# A nanobody against a bacterial MoaD/ThiS family protein

The target, a bacterial MoaD/ThiS family protein: MSRNGVTLKFYGPWQRAAGVEELFMPQDGVTTVRCLLKKLEARCGEEFSSHGEGLVCLYDSEKGPRALDLDEEILPGSTILFLGIVESG

The starting binder, a nanobody of 118 residues: QWQLVESGGGLVQAGGSLRLSCTASGFISSIYLMGWYRQTAGNEREWVAFITSGGDTIYADSVKGRFTISRDNAKNTVYLQMNSLKPEDTAVYYCAALVRRGGFEYHWGQGTPVTVSS

Predicted complex (target, then binder):
Amino acid sequence: MSRNGVTLKFYGPWQRAAGVEELFMPQDGVTTVRCLLKKLEARCGEEFSSHGEGLVCLYDSEKGPRALDLDEEILPGSTILFLGIVESG
Amino acid sequence: QWQLVESGGGLVQAGGSLRLSCTASGFISSIYLMGWYRQTAGNEREWVAFITSGGDTIYADSVKGRFTISRDNAKNTVYLQMNSLKPEDTAVYYCAALVRRGGFEYHWGQGTPVTVSS
């Protein structure tokens, strides 16, 4: 298995929009949330990133999910979570 | 001011179960994630599980299949059902909440000790 890429895991509205629970996205070097969203829009439709309010996190099994900014560098081998957040009432 | 209040810790034999509870009380504007960390003496806190307001659950690899996190949104309460407990699960368990108040910040409870004996 190649380690040159990032693993994307989709939850909630993101999972419905992506049509899968998990996707490996090959990358040569670093990427960003902004770049990943553009690729996902190309794959899934331009409305992908407009699915409700969401949270995109870097996964760390020991420290827990950490929220990512759009242009923060993401290293190959990383796992990225696309989490759905809704207000409950 | 608001706070996280844990309960449900105690002593249990290996193979047993415990259910932890955590309630967010007081005035609260935005909680994105609630969940649990744990800590043993001399070590850094270790993430256990999170649940989103929409019910998505995320687990650390070490607890998948044994622990289940759930949420009662009406009570701002999360539960951690811990099954098939092992001595290595012995720790102080801390409730945690990720909130947005300008930036993202974590809030912590006081901790509830869990001891799993053989």

The site spans strands and loops of the target, around Tyr11, Glu53 to Asp69, and Leu81 to Ser88. At the start, the binder's CDR1 loop meets target Leu55 and Ile85, CDR2 covers Tyr11, Leu81 and Leu83, and CDR3 reaches Leu55, Pro65 and Ala67. The binder's framework Trp47 lies against the target stretch from Tyr59 to Pro65. Numbering is sequential along each chain and follows no antibody scheme.

Every structure and every effect on binding described here comes from computation rather than experiment. Each trial makes replacements in the parent, meaning the best design so far, and is compared with it.

1. Would you keep or drop the replacement of Asp56 with Glu? Either way, predicted binding doesn't shift, so the parent stands. Asp56, in CDR2, rests against target Tyr11 and hydrogen-bonds to the backbone of target Gly84. The longer Glu keeps the ring contact but gives up the bond, which appears dispensable here.

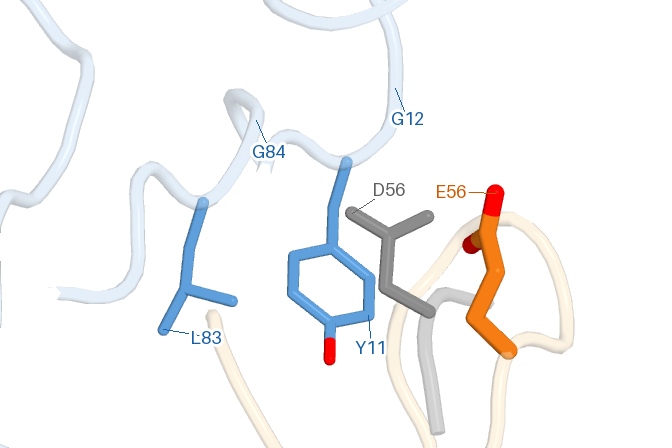
Asp56 to Glu, with the old side chain in gray, the new one in orange, and target Tyr11, Gly12, Leu83 and Gly84 in blue. The close-ups each come from a single predicted structure, whose polar contacts are dashed; some don't hold up in repeat predictions, and the text doesn't count them.

2. Is binding gained or reduced with Ser53 to Trp? Neither; it is predicted to be about the same, and Ser stays. This CDR2 serine hydrogen-bonds to the backbone of target Val86, whereas Trp leans against that residue. A nonpolar contact seems to make up for a polar one, with nothing to spare.

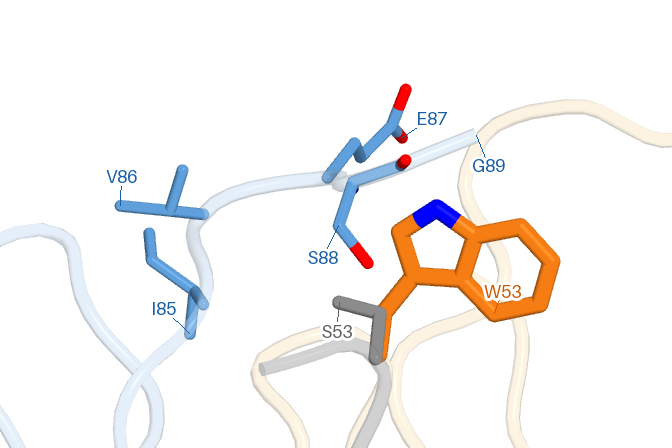
Ser53 to Trp, beside target Ile85, Val86 and Glu87.

3. If the Ser30 to Arg variant were made, would it lose grip on the target? No, its grip is expected to tighten, and it becomes the parent. Ser30, in CDR1, only grazes target Glu87. Arg lies along target Ile85 and Glu87 and forms a salt bridge with the latter, while binder Ile58 picks up target Tyr11. A long, positive side chain plausibly suits a spot where hydrophobic and acidic residues sit together.

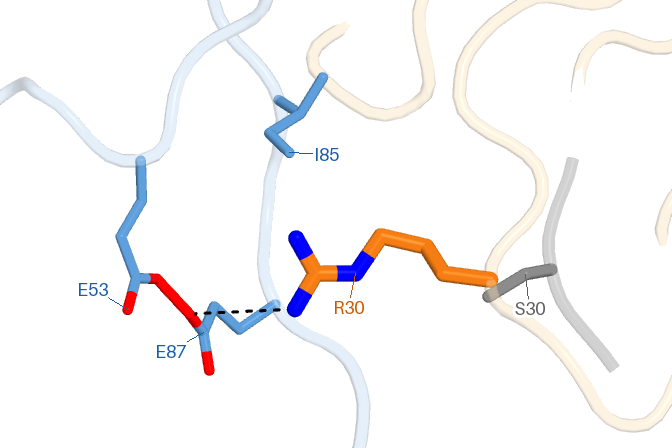
Ser30 to Arg, with target Glu53, Ile85 and Glu87.

4. Can you explain how Asp56 to Val affects recognition of the target? Modelled recognition looks essentially the same, so Asp remains. Val still meets target Tyr11, but its side chain cannot hydrogen-bond to target Gly84. Binder Thr52 also loses its bond to Gly84, and binder Tyr32 leaves target Ile85. The contacts don't explain why these losses cost so little.

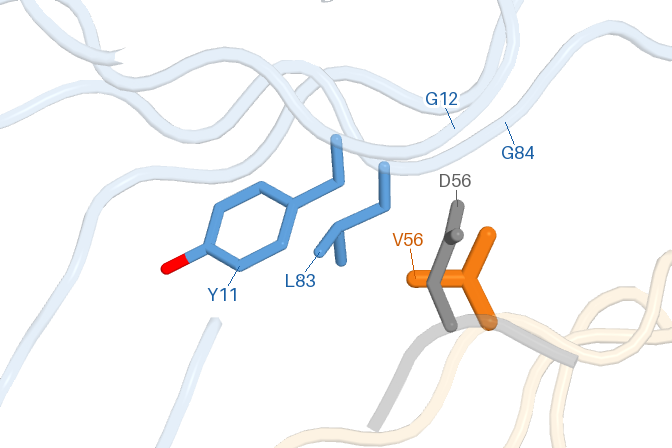
Asp56 to Val, near target Tyr11 and Gly84.

5. Is the variant with Arg100 to Asn and Phe104 to Trp expected to bind less well than the parent? No, it is predicted to bind better, and both CDR3 replacements are carried forward. Asn gives up Arg's salt bridge to target Asp69, while Trp covers target Leu55 and Ala67 as Phe does. Binder Ser53 and Gly54 gain hydrogen bonds to the backbone of target Ile85. The larger ring may fit its hydrophobic patch better, but this trial cannot separate the two replacements.

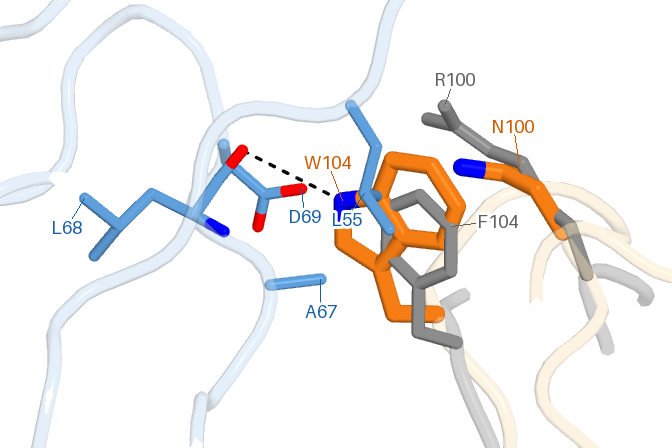
Arg100 to Asn and Phe104 to Trp, with target Leu55, Ala67 and Asp69.

6. Would you keep or drop a variant combining Asp56 to Glu and Ile58 to Met? Drop it; predicted binding suffers. Glu stays on target Tyr11 and moves its hydrogen bond from the target backbone at Gly84 to Gly12. Ile58, in CDR2, touches target Pro65, Leu81 and Leu83, of which Met keeps only Leu81. Binder Gly54 also loses its bond to target Ile85. Since Glu56 alone is neutral in an earlier parent, suspicion falls on Met, though it is not tested alone.

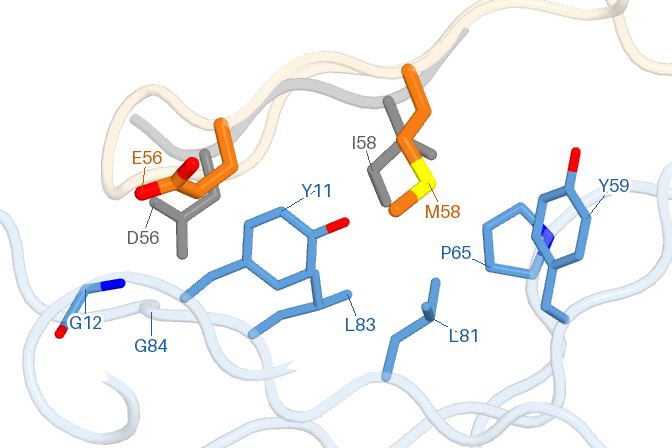
Asp56 to Glu and Ile58 to Met, with target Tyr11, Gly12, Pro65, Leu81 and Leu83.

7. Does Ser53 to Thr raise or reduce binding? Neither; computed binding is essentially unchanged, and the parent keeps Ser. Both residues hydrogen-bond to the backbone of target Ile85. Thr preserves the hydroxyl, and its extra methyl group apparently neither helps nor gets in the way.

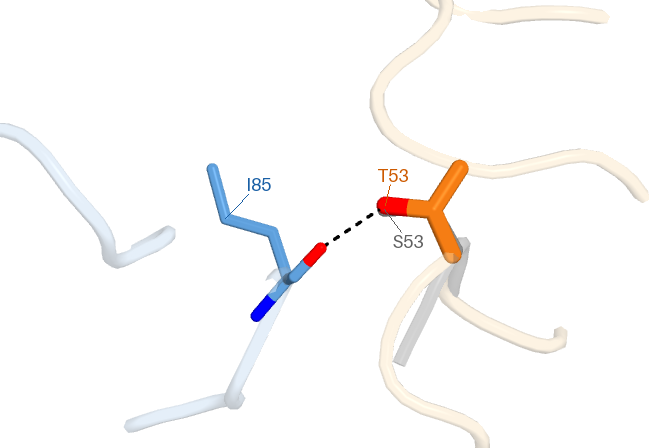
Ser53 to Thr, next to target Ile85.

8. Would the binder lose grip with Trp104 to Val and Tyr106 to Glu? Yes, its modelled grip loosens, and the pair is dropped. Trp104 covers target Leu55 and Ala67, and Tyr106 hydrogen-bonds to the target backbone at Pro65 and Ala67. Neither new residue holds a lasting contact. Binder Arg30 also loses target Ile85 and its current salt-bridge partner, target Glu53, and the bond from binder Gly54 goes. The smaller side chains probably leave CDR3 short of the surface, though the blame cannot be divided.

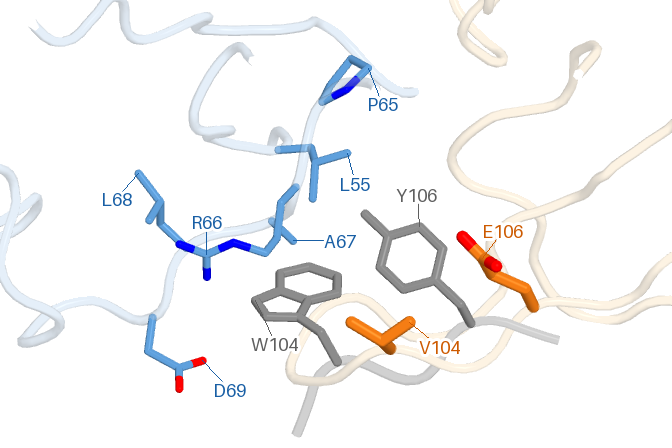
Trp104 to Val and Tyr106 to Glu, with target Leu55, Pro65 and Ala67.

9. How should we understand the effect of Tyr32 to Phe with Tyr106 to Asp on recognition? Predicted recognition suffers, so both tyrosines stay. Phe32, in CDR1, preserves the contact with target Ile85, but Asp106 loses the bonds to the target backbone at Pro65 and Ala67. Binder Arg30, Trp47 and Gly54 also shed contacts, while Ser53 gains a bond to target Val86. The short, acidic Asp is the likelier culprit, but neither replacement is isolated.

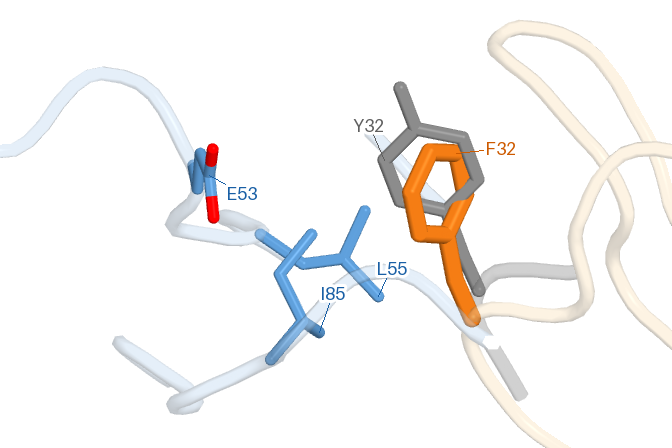
Tyr32 to Phe, with target Glu53, Leu55 and Ile85.

10. Would one expect Tyr32 to Asn to bind less well than the parent? Yes, weaker binding is expected, and Tyr is retained. Its ring rests on target Ile85, which Asn hardly reaches. Binder Arg30 slips off Ile85 too, and binder Thr52 and Gly54 lose their bonds to the target backbone. The ring may therefore help seat both CDR1 and CDR2 on this target loop.

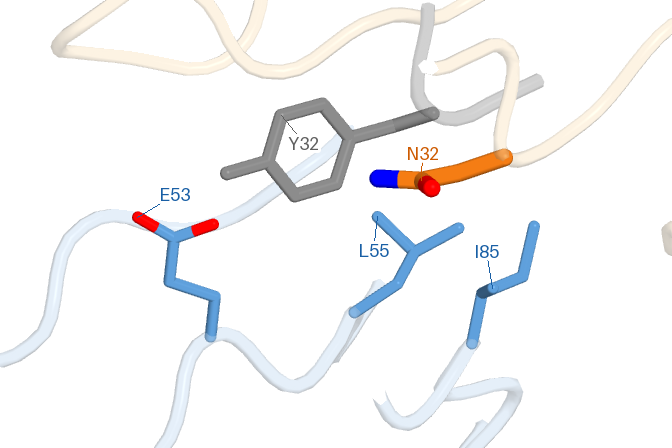
Tyr32 to Asn, near target Glu53, Leu55 and Ile85.

11. Would you keep or drop Arg30 to Ser together with Trp104 to Phe? Drop them; computed binding suffers. Ser loses Arg's salt bridge to target Glu53 and its contact with target Ile85, whereas Phe still covers target Leu55 and Ala67. Binder Ser53 shifts its bond from target Ile85 to Val86, and binder Gly54 releases Ile85. The loss at position 30 agrees with trial 3, but the smaller ring may contribute too.

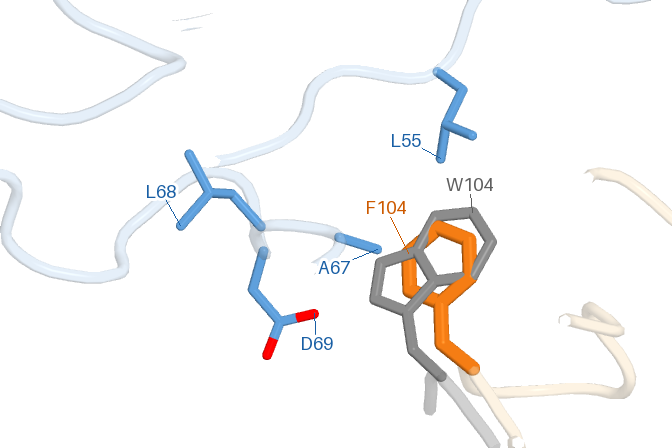
Trp104 to Phe, with target Leu55, Ala67 and Asp69.

12. Is binding gained or reduced with Thr52 to Ser? Gained, according to the prediction, and this variant becomes the parent. In CDR2, Ser keeps the hydrogen bond to the backbone of target Gly84 but gives up contact with target Leu83. Binder Gly54 switches its backbone bond from target Ile85 to Gly84, binder Leu33 reaches target Pro65, and binder Trp47 loses a backbone bond to target Glu62. Removing a methyl group may let the loop settle more comfortably.

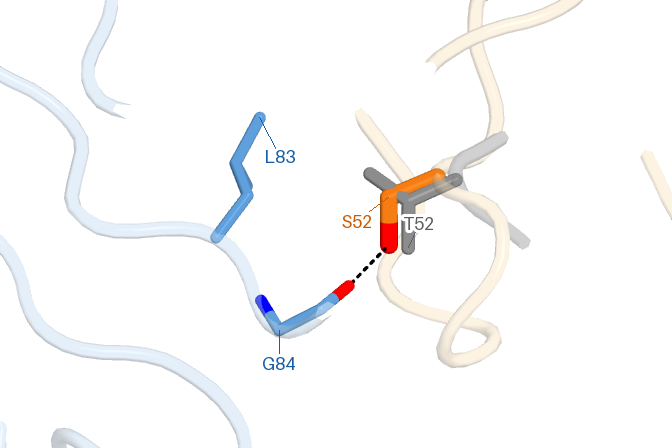
Thr52 to Ser, beside target Leu83 and Gly84.

13. If Trp104 to Phe were made alone, would the binder lose grip? Yes, its grip is predicted to loosen, so Trp stays. Both rings cover target Leu55 and Ala67, but in this parent Trp also hydrogen-bonds to target Asp69. Phe has no ring NH to donate, and a new bond from binder Ser53 to target Val86 does not compensate. Trp's advantage probably lies in combining a broad face with a donor.

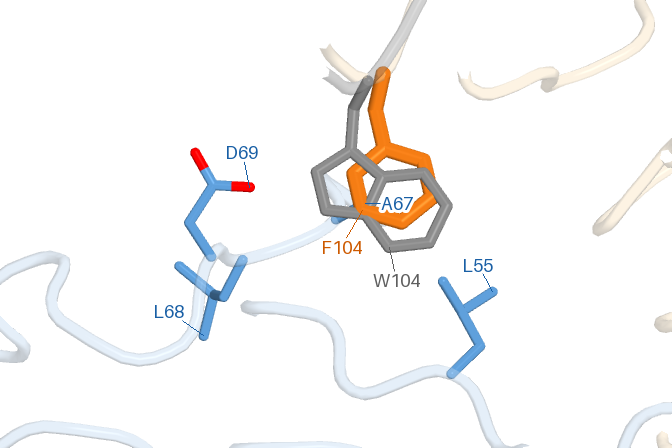
Trp104 to Phe, facing target Leu55, Ala67, Leu68 and Asp69.

14. What does Asn100 to Arg do to recognition of the target? Modelled recognition looks much the same, and Asn remains. Asn has no stable partner on the target, while Arg restores the salt bridge to Asp69, and binder Ser53 gains a bond to target Val86. The bridge may barely repay the cost of taking water away from its charges. With trial 13, this points to Trp104 as the source of the gain in trial 5.

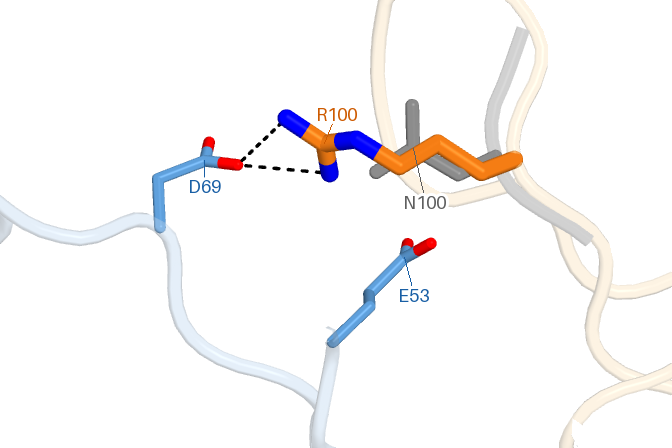
Asn100 to Arg, with target Glu53 and Asp69.

15. Is Tyr32 to Asn expected to bind less well than the present parent? Yes, weaker binding is predicted, and the variant is set aside. Tyr now spans target Leu55 and Ile85, while Asn touches only Ile85. Binder Trp104 loses its bond to target Asp69, although binder Ser53 gains one to target Val86. As in trial 10, a small amide seems a poor match for this hydrophobic surface.

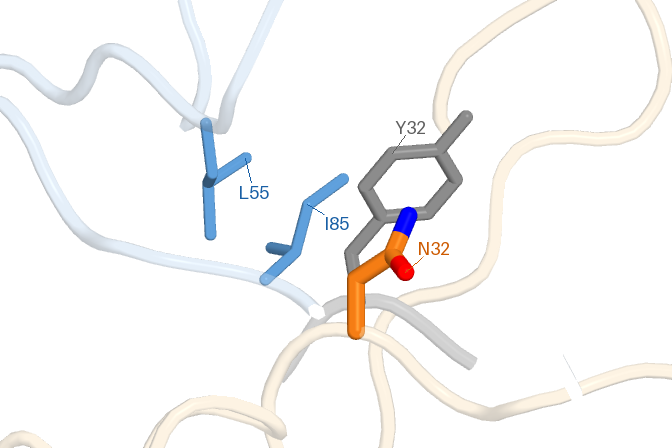
Tyr32 to Asn, with target Leu55 and Ile85.

16. Would you keep or drop Asp56 to Tyr? Drop it; predicted binding suffers badly. Tyr touches target Tyr11, Gly12 and Pro13 but forfeits the bond to target Gly84. Binder Ser52 loses its own bond to Gly84, binder Tyr32 leaves target Ile85, and binder Leu33 leaves target Pro65. Glu and Val give up Asp's bond without penalty in earlier parents, so the likelier cause is a bulky ring pushing the binder out of position.

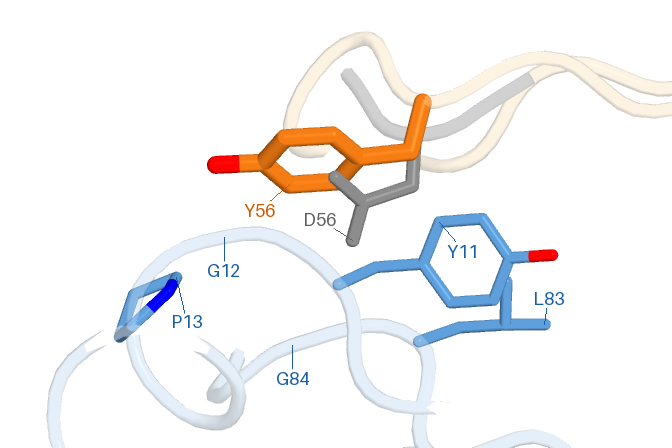
Asp56 to Tyr, with target Tyr11, Gly12, Pro13 and Gly84.

17. Does binding rise or fall with Glu105 to Gln? Neither; it is predicted to stay about level, and the parent stands. Neither side chain at this CDR3 position engages the target consistently, which probably explains why removing the charge matters little. Binder Tyr32 loses contact with target Leu55 at no evident cost.

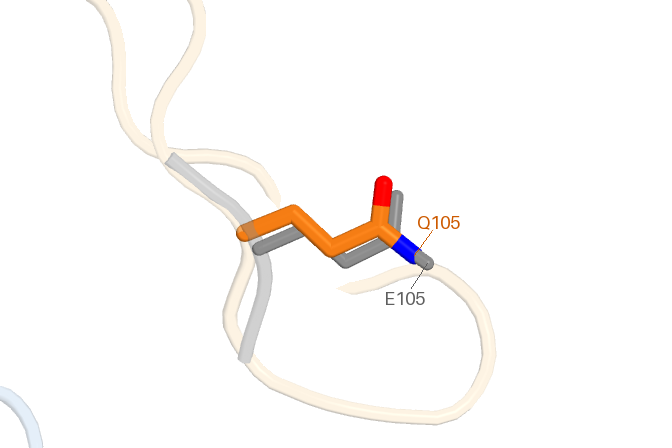
Glu105 to Gln, with no target residue near enough to draw.

18. If the Ile28 to Thr variant were made, would it lose grip? No, its computed grip stays about the same, and Ile is kept. This CDR1 position makes no lasting target contact with either residue. Binder Tyr32 again parts from target Leu55, suggesting that this contact alone does not account for the value of its ring.

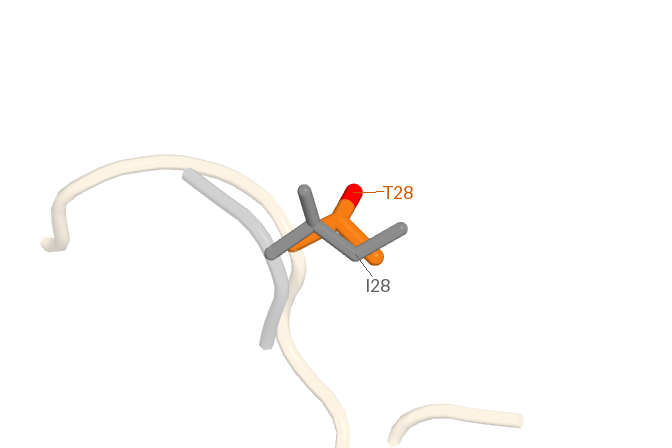
Ile28 to Thr, with no target residue close enough to show.

The best design overall is the parent established in trial 12. It carries Ser30 to Arg, Thr52 to Ser, Arg100 to Asn and Phe104 to Trp. It is predicted to bind far better than the starting binder, and its interface is modelled with confidence.

Its sequence is: QWQLVESGGGLVQAGGSLRLSCTASGFISRIYLMGWYRQTAGNEREWVAFISSGGDTIYADSVKGRFTISRDNAKNTVYLQMNSLKPEDTAVYYCAALVNRGGWEYHWGQGTPVTVSS

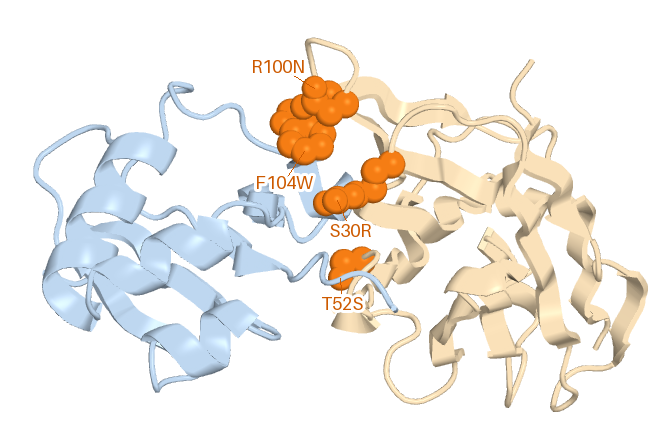
The whole final complex, with the target in pale blue, the binder in pale orange, and side chains that differ from the start as orange spheres.

What does this target want from a binder? The predictions favor large side chains over the hydrophobic surface of target Leu55, Ala67 and Ile85. On the binder, that means Tyr rather than Asn at 32, and Trp rather than Phe at 104, where it can also bond to target Asp69. They favor Arg at 30, perhaps as much for its reach as for its charge: it touches target Ile85 in the final model, but its salt bridges come and go.

Beside target Gly84, the predictions favor a small hydroxyl side chain, Ser, at binder position 52, with Gly54 bonding backbone to backbone. Position 56 accepts Asp, Glu or Val against target Tyr11. Binder Ile58, on a hydrophobic patch, and Tyr106, bonding to the target backbone, look worth keeping, though that evidence comes only from paired replacements. Binder Leu33, Tyr37, Trp47, Phe50 and Leu98 complete the interface but are never varied.

Above all, the predictions argue against bulky Tyr at 56, and also against trading the binder's interface aromatics for small or acidic residues. The replacements tried alone at 28, 53, 100 and 105 leave predicted binding about where it is, even when one adds a salt bridge.